Substitutions in a nanobody against a Dermacoccaceae helix-turn-helix protein

The target was a helix-turn-helix protein from Dermacoccaceae, possibly a single domain of it.

Target sequence: MKTSKAAAPSESAVARLIGESRLMVLVAAQQPRTTSELADACFMSAPSASRHAAVLREAGLISSTRCGQTVVHAMTQLGALLLCGMNGC

Starting nanobody, numbered sequentially along its chain: QVQLQESGGGLVQAGGSLRLSCAVSGSVRKIMVLDWYRQAPGKQRELVASLGTGGNTYYADSVKGRFTITRDNAKNTVYLQMNSLKPEDTAVYYCHALVILPGPELRFGSYWGQGTQVTVSS

Co-folded model of the target and the binder:
């Protein structure tokens, strides 16, 4: 069970801070996903997802790892903290 | 409250077919991703098939051409049609959904089903 107050306002505030599209990419990366999978999950083109992922990676909110010819993105602990302010969200 | 319920697993001979179903209950604003994962004993859970909001599909190489993911929006149900089954497909199969929750705020949910066993005998 999540504590109710912090989680709901935190997501809305993060959306205002970084934009809804970039927040969707961050959320989709909670499970490891390729750039194409992020794009599909977030209602955007692959180039747009790639640009959002690059910014999130540079900010330390996701990590990106090459697996053959694809890049797999996964949310870092810092990204998780941004989303819910506490571990175990 | 969102819940996912898998069904359709069982025992089947190699070369056979099964169709898994995953019913999504509860209120959502929009479904971002519907996935099927599987986990064989002693192995890590792996993505088998994914269906994005635009209808695009992705399949693991090991199942391409044999498995098909589809969705019935009227019933909020996702299916995995599994054809030409092999013993290597034996695993517990899990449905997963990433959703946007109802309300004016952008809020997300990530939900897993309890899993359904698929066993393919030689």
């Amino acid at each position: 069970m999540k504590t109710s107050k912090a989680a709901a306002p935190s997501e809305s505030a993060v959306a205002r801070l970084i934009g809804e599209s970039r927040l969707m990419v961050l959320v989709a990366a909670q499970q490891p996903r390729t750039t194409s999978e992020l794009a599909d999950a977030c209602f955007m083109s692959a180039p747009s997802a790639s640009r959002h992922a690059a910014v999130l990676r540079e900010a330390g909110l996701i990590s990106s790892t090459r697996c053959g010819q694809t890049v797999v993105h996964a949310m870092t602990q810092l990204g998780a903290l941004l989303l819910c302010g506490m571990n175990g969200c | 409250q969102v819940q996912l319920q898998e069904s359709g697993g069982g025992l089947v001979q190699a070369g056979g077919s099964l169709r898994l179903s995953c019913a999504v209950s509860g209120s959502v604003r929009k479904i971002m991703v519907l996935d099927w994962y599987r986990q064989a004993p002693g192995k890590q859970r792996e993505l088998v098939a994914s269906l994005g909001t635009g209808g695009n599909t992705y399949y693991a190489d090991s199942v391409k051409g044999r498995f098909t993911i589809t969705r019935d929006n009227a019933k909020n149900t996702v299916y995995l049609q599994m054809n030409s089954l092999k013993p290597e497909d034996t695993a517990v199969y899990y449905c997963h959904a990433l959703v946007i929750l109802p309300g004016p705020e952008l809020r997300f949910g990530s939900y897993w089903g309890q899993g359904t066993q698929v066993t393919v005998s030689s």

All structures and effects on binding were computed by modelling the complex, and none was measured.

With I31L/F108M, the nanobody was predicted to bind worse than the starting sequence, which remained the reference. Its Ile31, in CDR1, had only grazed target Phe43. Its Phe108, in CDR3, had rested against target Leu23, Met24 and Val27, with a backbone hydrogen bond to target Glu11. The variant could not be placed reliably. Methionine is hydrophobic but lacks a broad, rigid ring, which may have mattered, although either substitution could have been responsible.

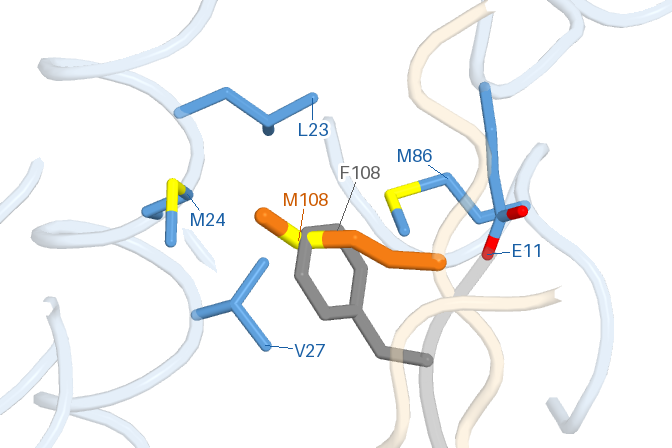
F108M is shown with target Glu11, Leu23, Met24 and Val27, with the old side chain gray, the new one orange and target residues blue. Only one of the repeated predictions is pictured each time, with dashes for its possible hydrogen bonds; only those that persist from model to model count as bonds in the text.

The predicted consequence of E105T/R107F was a loss of binding. In the nanobody's CDR3, Glu105 had brushed target Ala8 and Ser12, and Arg107 had brushed target Glu11. The design removed both charges and gave no dependable complex. Such light contacts did not explain the loss.

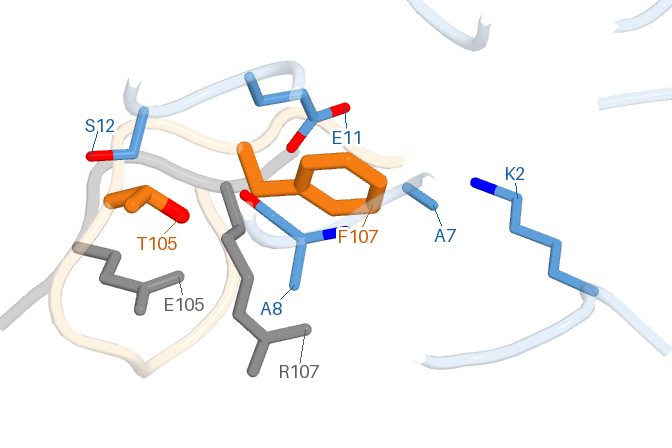
E105T/R107F is overlaid on the earlier pose near target Ala8, Glu11 and Ser12.

The I100Y/R107F change was expected to hurt binding. The nanobody's Ile100, in CDR3, had lain against target Phe43, and the variant's position on the target became uncertain. Tyrosine might have crowded that contact, or phenylalanine might have been a poor neighbour for the acidic target Glu11. R107F was common to this design and the last, but was never tested alone.

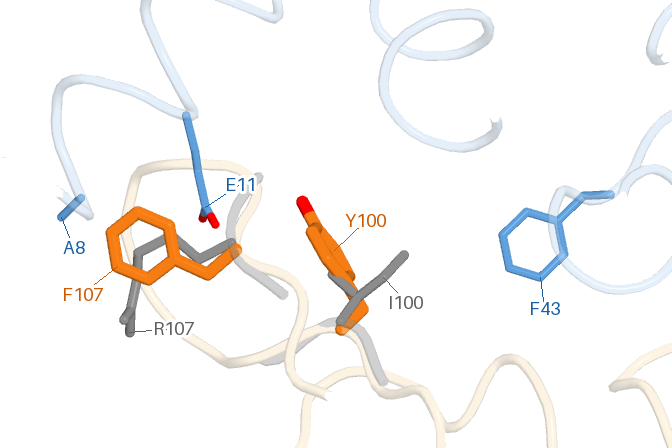
I100Y/R107F is overlaid on the earlier pose near target Ala8, Glu11 and Phe43.

The nanobody with L98V/L106K underperformed the reference in the prediction. Its CDR3 leucines had met a helical stretch of the target, Leu98 at Val27 and Leu106 at Glu20. A lysine beside a glutamate can look attractive, but no trustworthy arrangement emerged. Shortening one leucine and putting a charge in place of the other may have cost nonpolar contact.

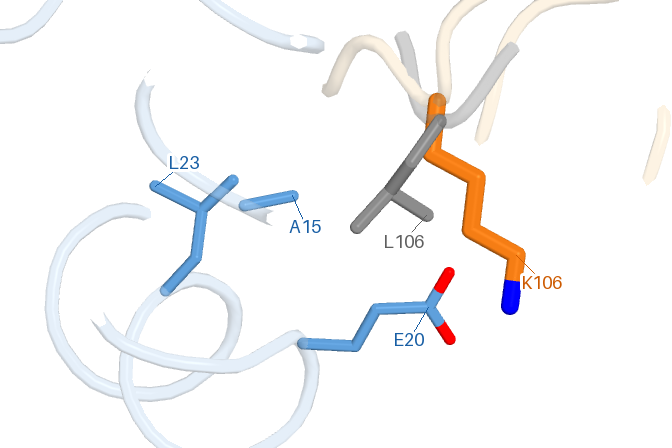
L106K is overlaid on the earlier pose near target Ala15, Glu20 and Leu23.

Once V33Q/I100R was introduced, binding was expected to decrease. The nanobody's Val33, in CDR1, had made slight contact with target Arg33 and Ala41, while its Ile100 had met target Phe43. The model found no convincing placement. Both new side chains were longer and more polar, and either may have been hard to accommodate.

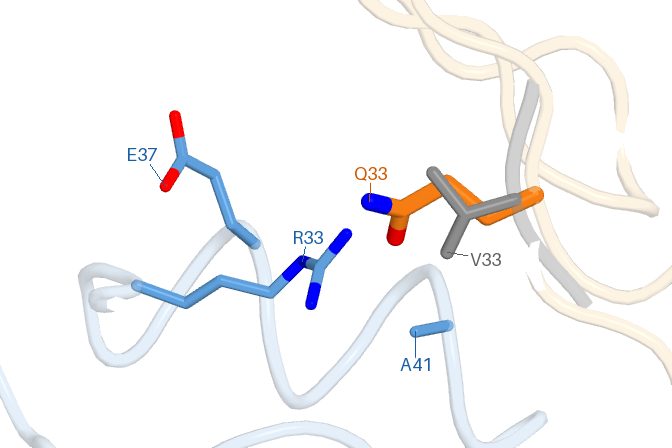
V33Q is overlaid on the earlier pose near target Arg33, Glu37 and Ala41.

As for L106W/R107I, the nanobody ended up with weaker predicted binding and no settled position. Its Leu106 had lain against target Glu20, with its Arg107 just reaching target Glu11. Tryptophan added bulk and isoleucine removed a positive charge near an acidic surface, but their effects could not be separated.

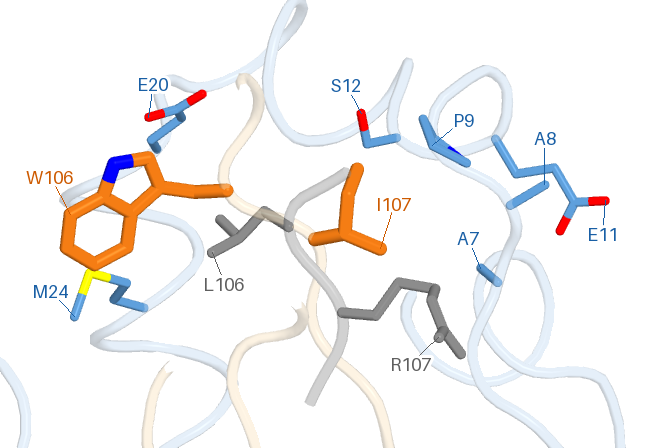
L106W/R107I is shown with target Glu11, Ser12, Glu20 and Met24.

F108I brought a predicted loss of binding, and the complex was again unresolved. This single substitution isolated the nanobody's Phe108. Isoleucine kept the hydrophobic character and could in principle make the same backbone hydrogen bond, so the result suggested that the ring's size and shape mattered against target Leu23, Met24 and Val27.

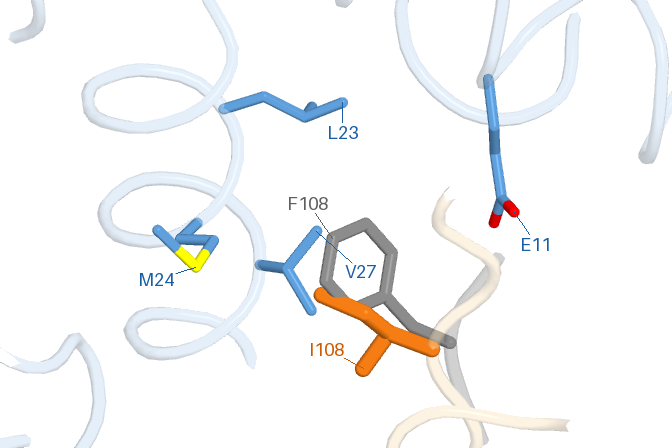
F108I is overlaid on the earlier pose near target Glu11, Leu23, Met24 and Val27.

The K30R/N56H change was predicted to help binding greatly, and this design became the reference. In the nanobody's CDR1, Arg30 lay against target Phe43 as lysine had. In its CDR2, Asn56 had touched and hydrogen-bonded to target Asp40, and His56 kept the contact with a hydrogen bond through its backbone. Arginine's flat, charged end can suit an aromatic ring, and histidine offers a broader surface than asparagine. Still, the contacts changed little for so large a gain, and neither substitution could be credited alone.

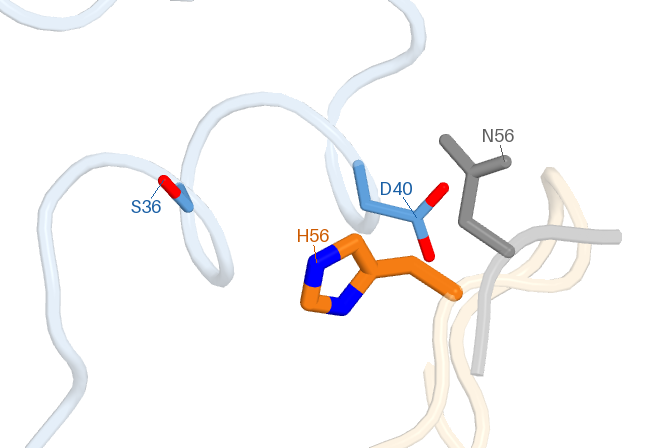
N56H is shown with target Ser36 and Asp40.

The nanobody with F108K fell far short of the new reference in predicted binding and could not be positioned with confidence. Its Phe108 had covered target Glu11, Leu23, Met24 and Val27. Lysine offered a possible partner for the glutamate, but probably covered the nonpolar residues poorly, consistent with a need for the ring.

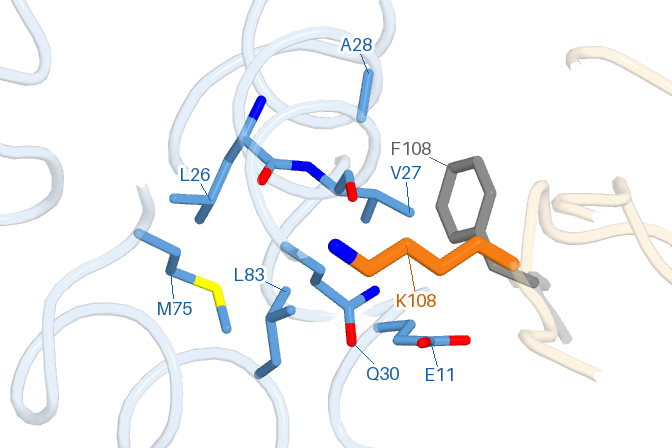
F108K is overlaid on the earlier pose near target Glu11, Leu26, Val27 and Ala28.

With R30Y/T53I in place, binding was expected to drop steeply. The nanobody's Arg30 and its CDR2 residue Thr53 had both leaned on target Phe43, and the variant had no reliable binding geometry. More hydrophobic neighbours thus did not automatically suit that ring. Tyrosine or isoleucine may have been too bulky there.

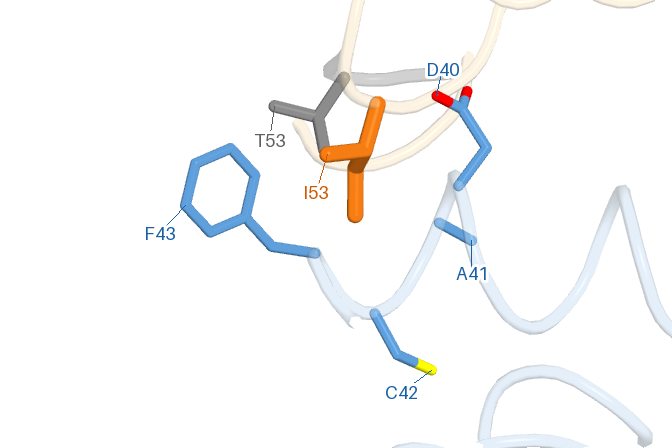
T53I is overlaid on the earlier pose near target Asp40, Ala41 and Phe43.

As for G52N, the nanobody was predicted to bind far worse. Its Gly52, in CDR2, had made a backbone hydrogen bond to target Asp40, and the variant yielded no credible complex. Glycine lets a backbone approach closely and adopt unusual angles, so adding a side chain may have disturbed the loop's fit.

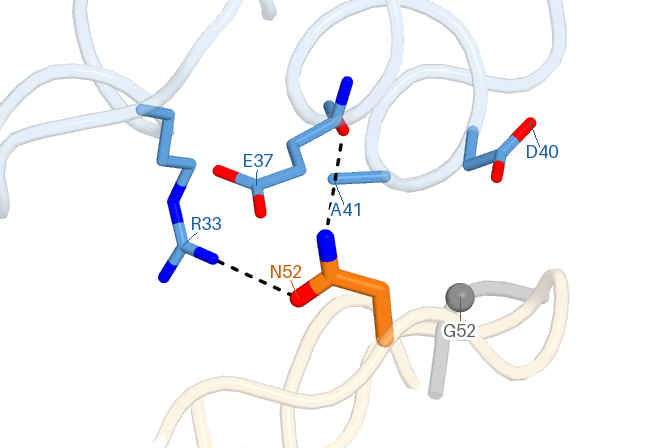
G52N is shown with target Arg33, Glu37, Asp40 and Ala41.

The modelled effect of I100E was a loss of binding. In this reference, the nanobody's Ile100 only skimmed target Met24, and Glu100 skimmed both Met24 and Phe43 of the target. A negative charge beside nonpolar side chains was plausibly unfavorable. Together with the tyrosine and arginine designs, this pointed toward a modest, nonpolar residue here.

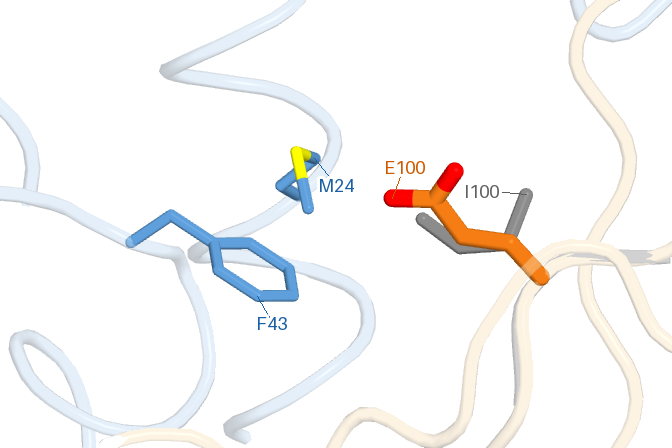
I100E is shown with target Met24 and Phe43.

The V33I/G52I change hurt predicted binding. The nanobody's Ile33 contacted target Arg33 and Ala41, as Val33 did in the reference. Its Ile52 spread across target Arg33, Glu37, Asp40 and Ala41, but the backbone hydrogen bonds to Asp40 from nanobody positions 52 and 54 disappeared. The added contact apparently did not repay that loss. As with G52N, a side chain seemed to interfere with the loop's approach, although V33I may have contributed.

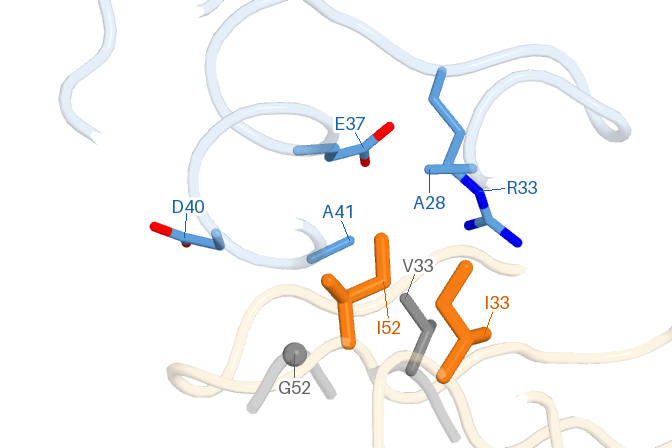
V33I/G52I is shown with target Arg33, Glu37, Asp40 and Ala41.

The nanobody with S50G/F108L was predicted to bind much more weakly than the reference, and its placement was unreliable. Its Ser50, in CDR2, had lightly touched target Arg33, and glycine removed that side chain. Leucine removed the ring that had lain over target Leu23, Met24 and Val27. The other results at nanobody position 108 made F108L the likelier cause, without clearing S50G.

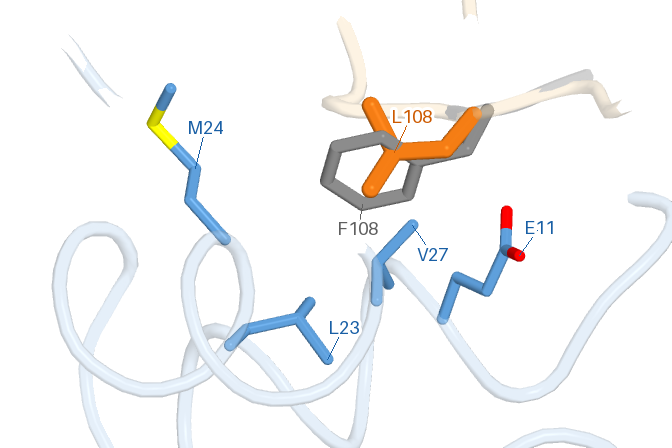
F108L is overlaid on the earlier pose near target Glu11, Leu23, Met24 and Val27.

Once M32F was made, binding was expected to decrease sharply. The nanobody's Met32, in CDR1, had rested against target Met24, and no dependable complex formed in the model with phenylalanine. Methionine can bend to fit an irregular space, so a rigid ring may have been the wrong shape despite being hydrophobic.

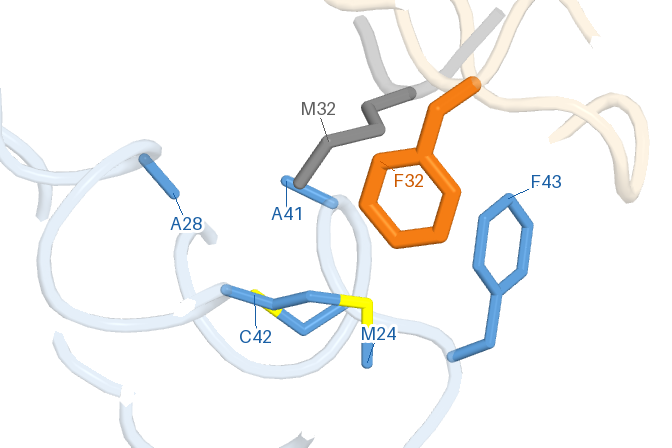
M32F is shown with target Met24, Ala28, Ala41 and Phe43.

As for G55A/R107K, predicted binding ended up far worse, with no clear placement. The nanobody's Gly55, in CDR2, had been at the edge of target Asp40, and its Arg107 at the edge of target Pro9 and Glu11. These faint contacts did not account for the size of the loss. Alanine may have strained the glycine-rich turn, or lysine may have been a poor stand-in for arginine despite its matching charge.

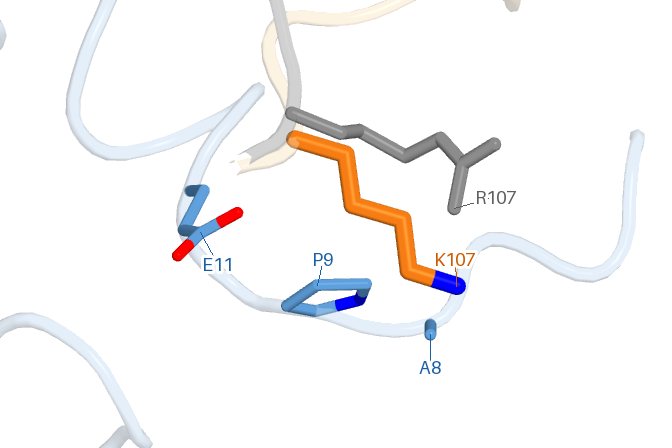
R107K is overlaid on the earlier pose near target Ala8, Pro9 and Glu11.

Y58R brought a predicted gain in binding and was carried into the reference alongside K30R/N56H. The nanobody's Tyr58, in CDR2, had simply lain against target Glu37. Arg58 kept that contact, formed a salt bridge with the glutamate and hydrogen-bonded to the backbone of target Pro32. The nanobody's Thr53 and Gly55 also gained backbone hydrogen bonds to target Asp40. A long, positive side chain appeared to suit this acidic spot and to help seat the loop.

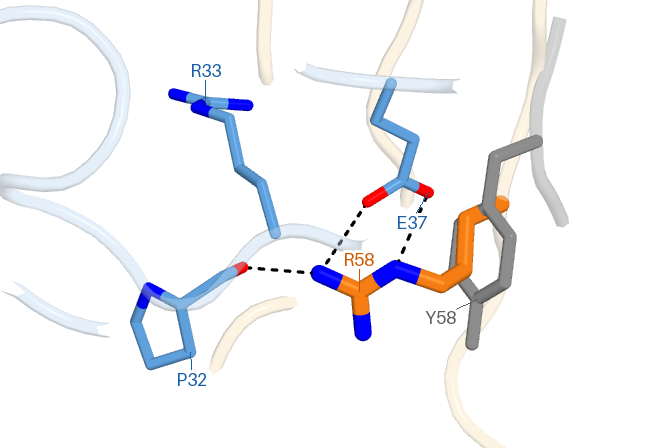
Y58R is shown with target Pro32, Arg33 and Glu37.

The T53S/L101V change was predicted to help binding, and both substitutions were kept. The nanobody's Ser53 retained threonine's backbone hydrogen bond to target Asp40 and its contact with target Phe43. It gave up contact with target Ala41 but added a hydrogen bond to the backbone of Asp40. Nanobody position 101, in CDR3, had no lasting target contact as either leucine or valine. Elsewhere, the nanobody's Glu105 gained contact and a hydrogen bond with target Ser12, and its Leu106 reached target Leu23, while its Ser50 lost a hydrogen bond to target Arg33. A small hydroxyl side chain may have suited position 53, but an indirect effect of L101V could not be excluded.

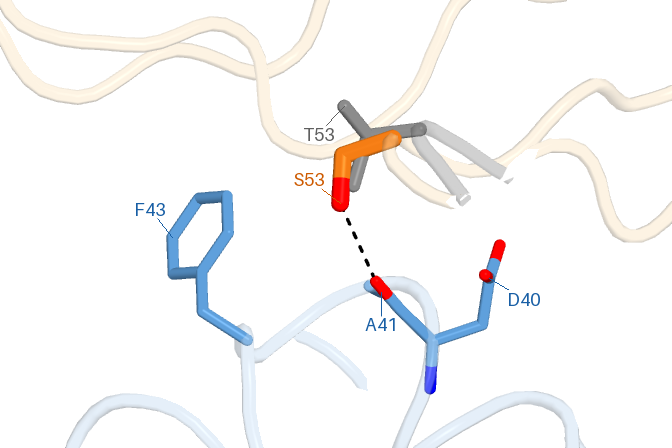
T53S is shown with target Asp40, Ala41 and Phe43.

The best design overall carried K30R/T53S/N56H/Y58R/L101V. It had a confidently modelled interface and was predicted to bind far better than the starting nanobody.

Final sequence: QVQLQESGGGLVQAGGSLRLSCAVSGSVRRIMVLDWYRQAPGKQRELVASLGSGGHTRYADSVKGRFTITRDNAKNTVYLQMNSLKPEDTAVYYCHALVIVPGPELRFGSYWGQGTQVTVSS

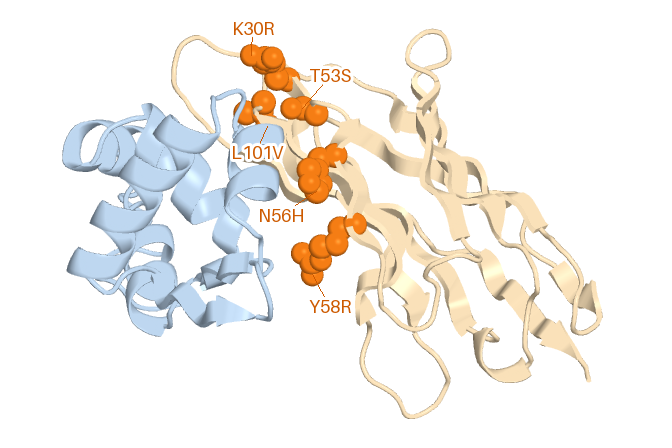
The whole final complex is shown with the target pale blue, the nanobody pale orange and the side chains that differ from the start as orange spheres.

Against the target's nonpolar patch of Leu23, Met24 and Val27, the predictions favored keeping the nanobody's Phe108, flanked by Leu98 and Leu106. Around target Phe43, they favored Arg30, a flexible Met32 and a modest, nonpolar Ile100 on the nanobody. At target Asp40, they favored a CDR2 backbone free to approach closely, with glycines at 52, 54 and 55, a small Ser53 and His56. Target Glu37 was best served by the nanobody's Arg58. At the margins, the final nanobody's Val33 met target Arg33, and its Glu105 and framework Tyr37 hydrogen-bonded to target Ser12 and Gln31, respectively.

The predictions argued against replacing the nanobody's ring at 108, adding a side chain at 52, or putting a ring at 32 or a negative charge at 100. Every design that altered its Leu106 or Arg107 also fared worse. Those preferences, like the ones at 30, 53, 55, 56 and 98, came only from paired substitutions and were less certain. Overall, the modelled target favored nonpolar side chains of the right shape on its hydrophobic surfaces, with backbone hydrogen bonds and a well-placed positive charge at its acidic ones.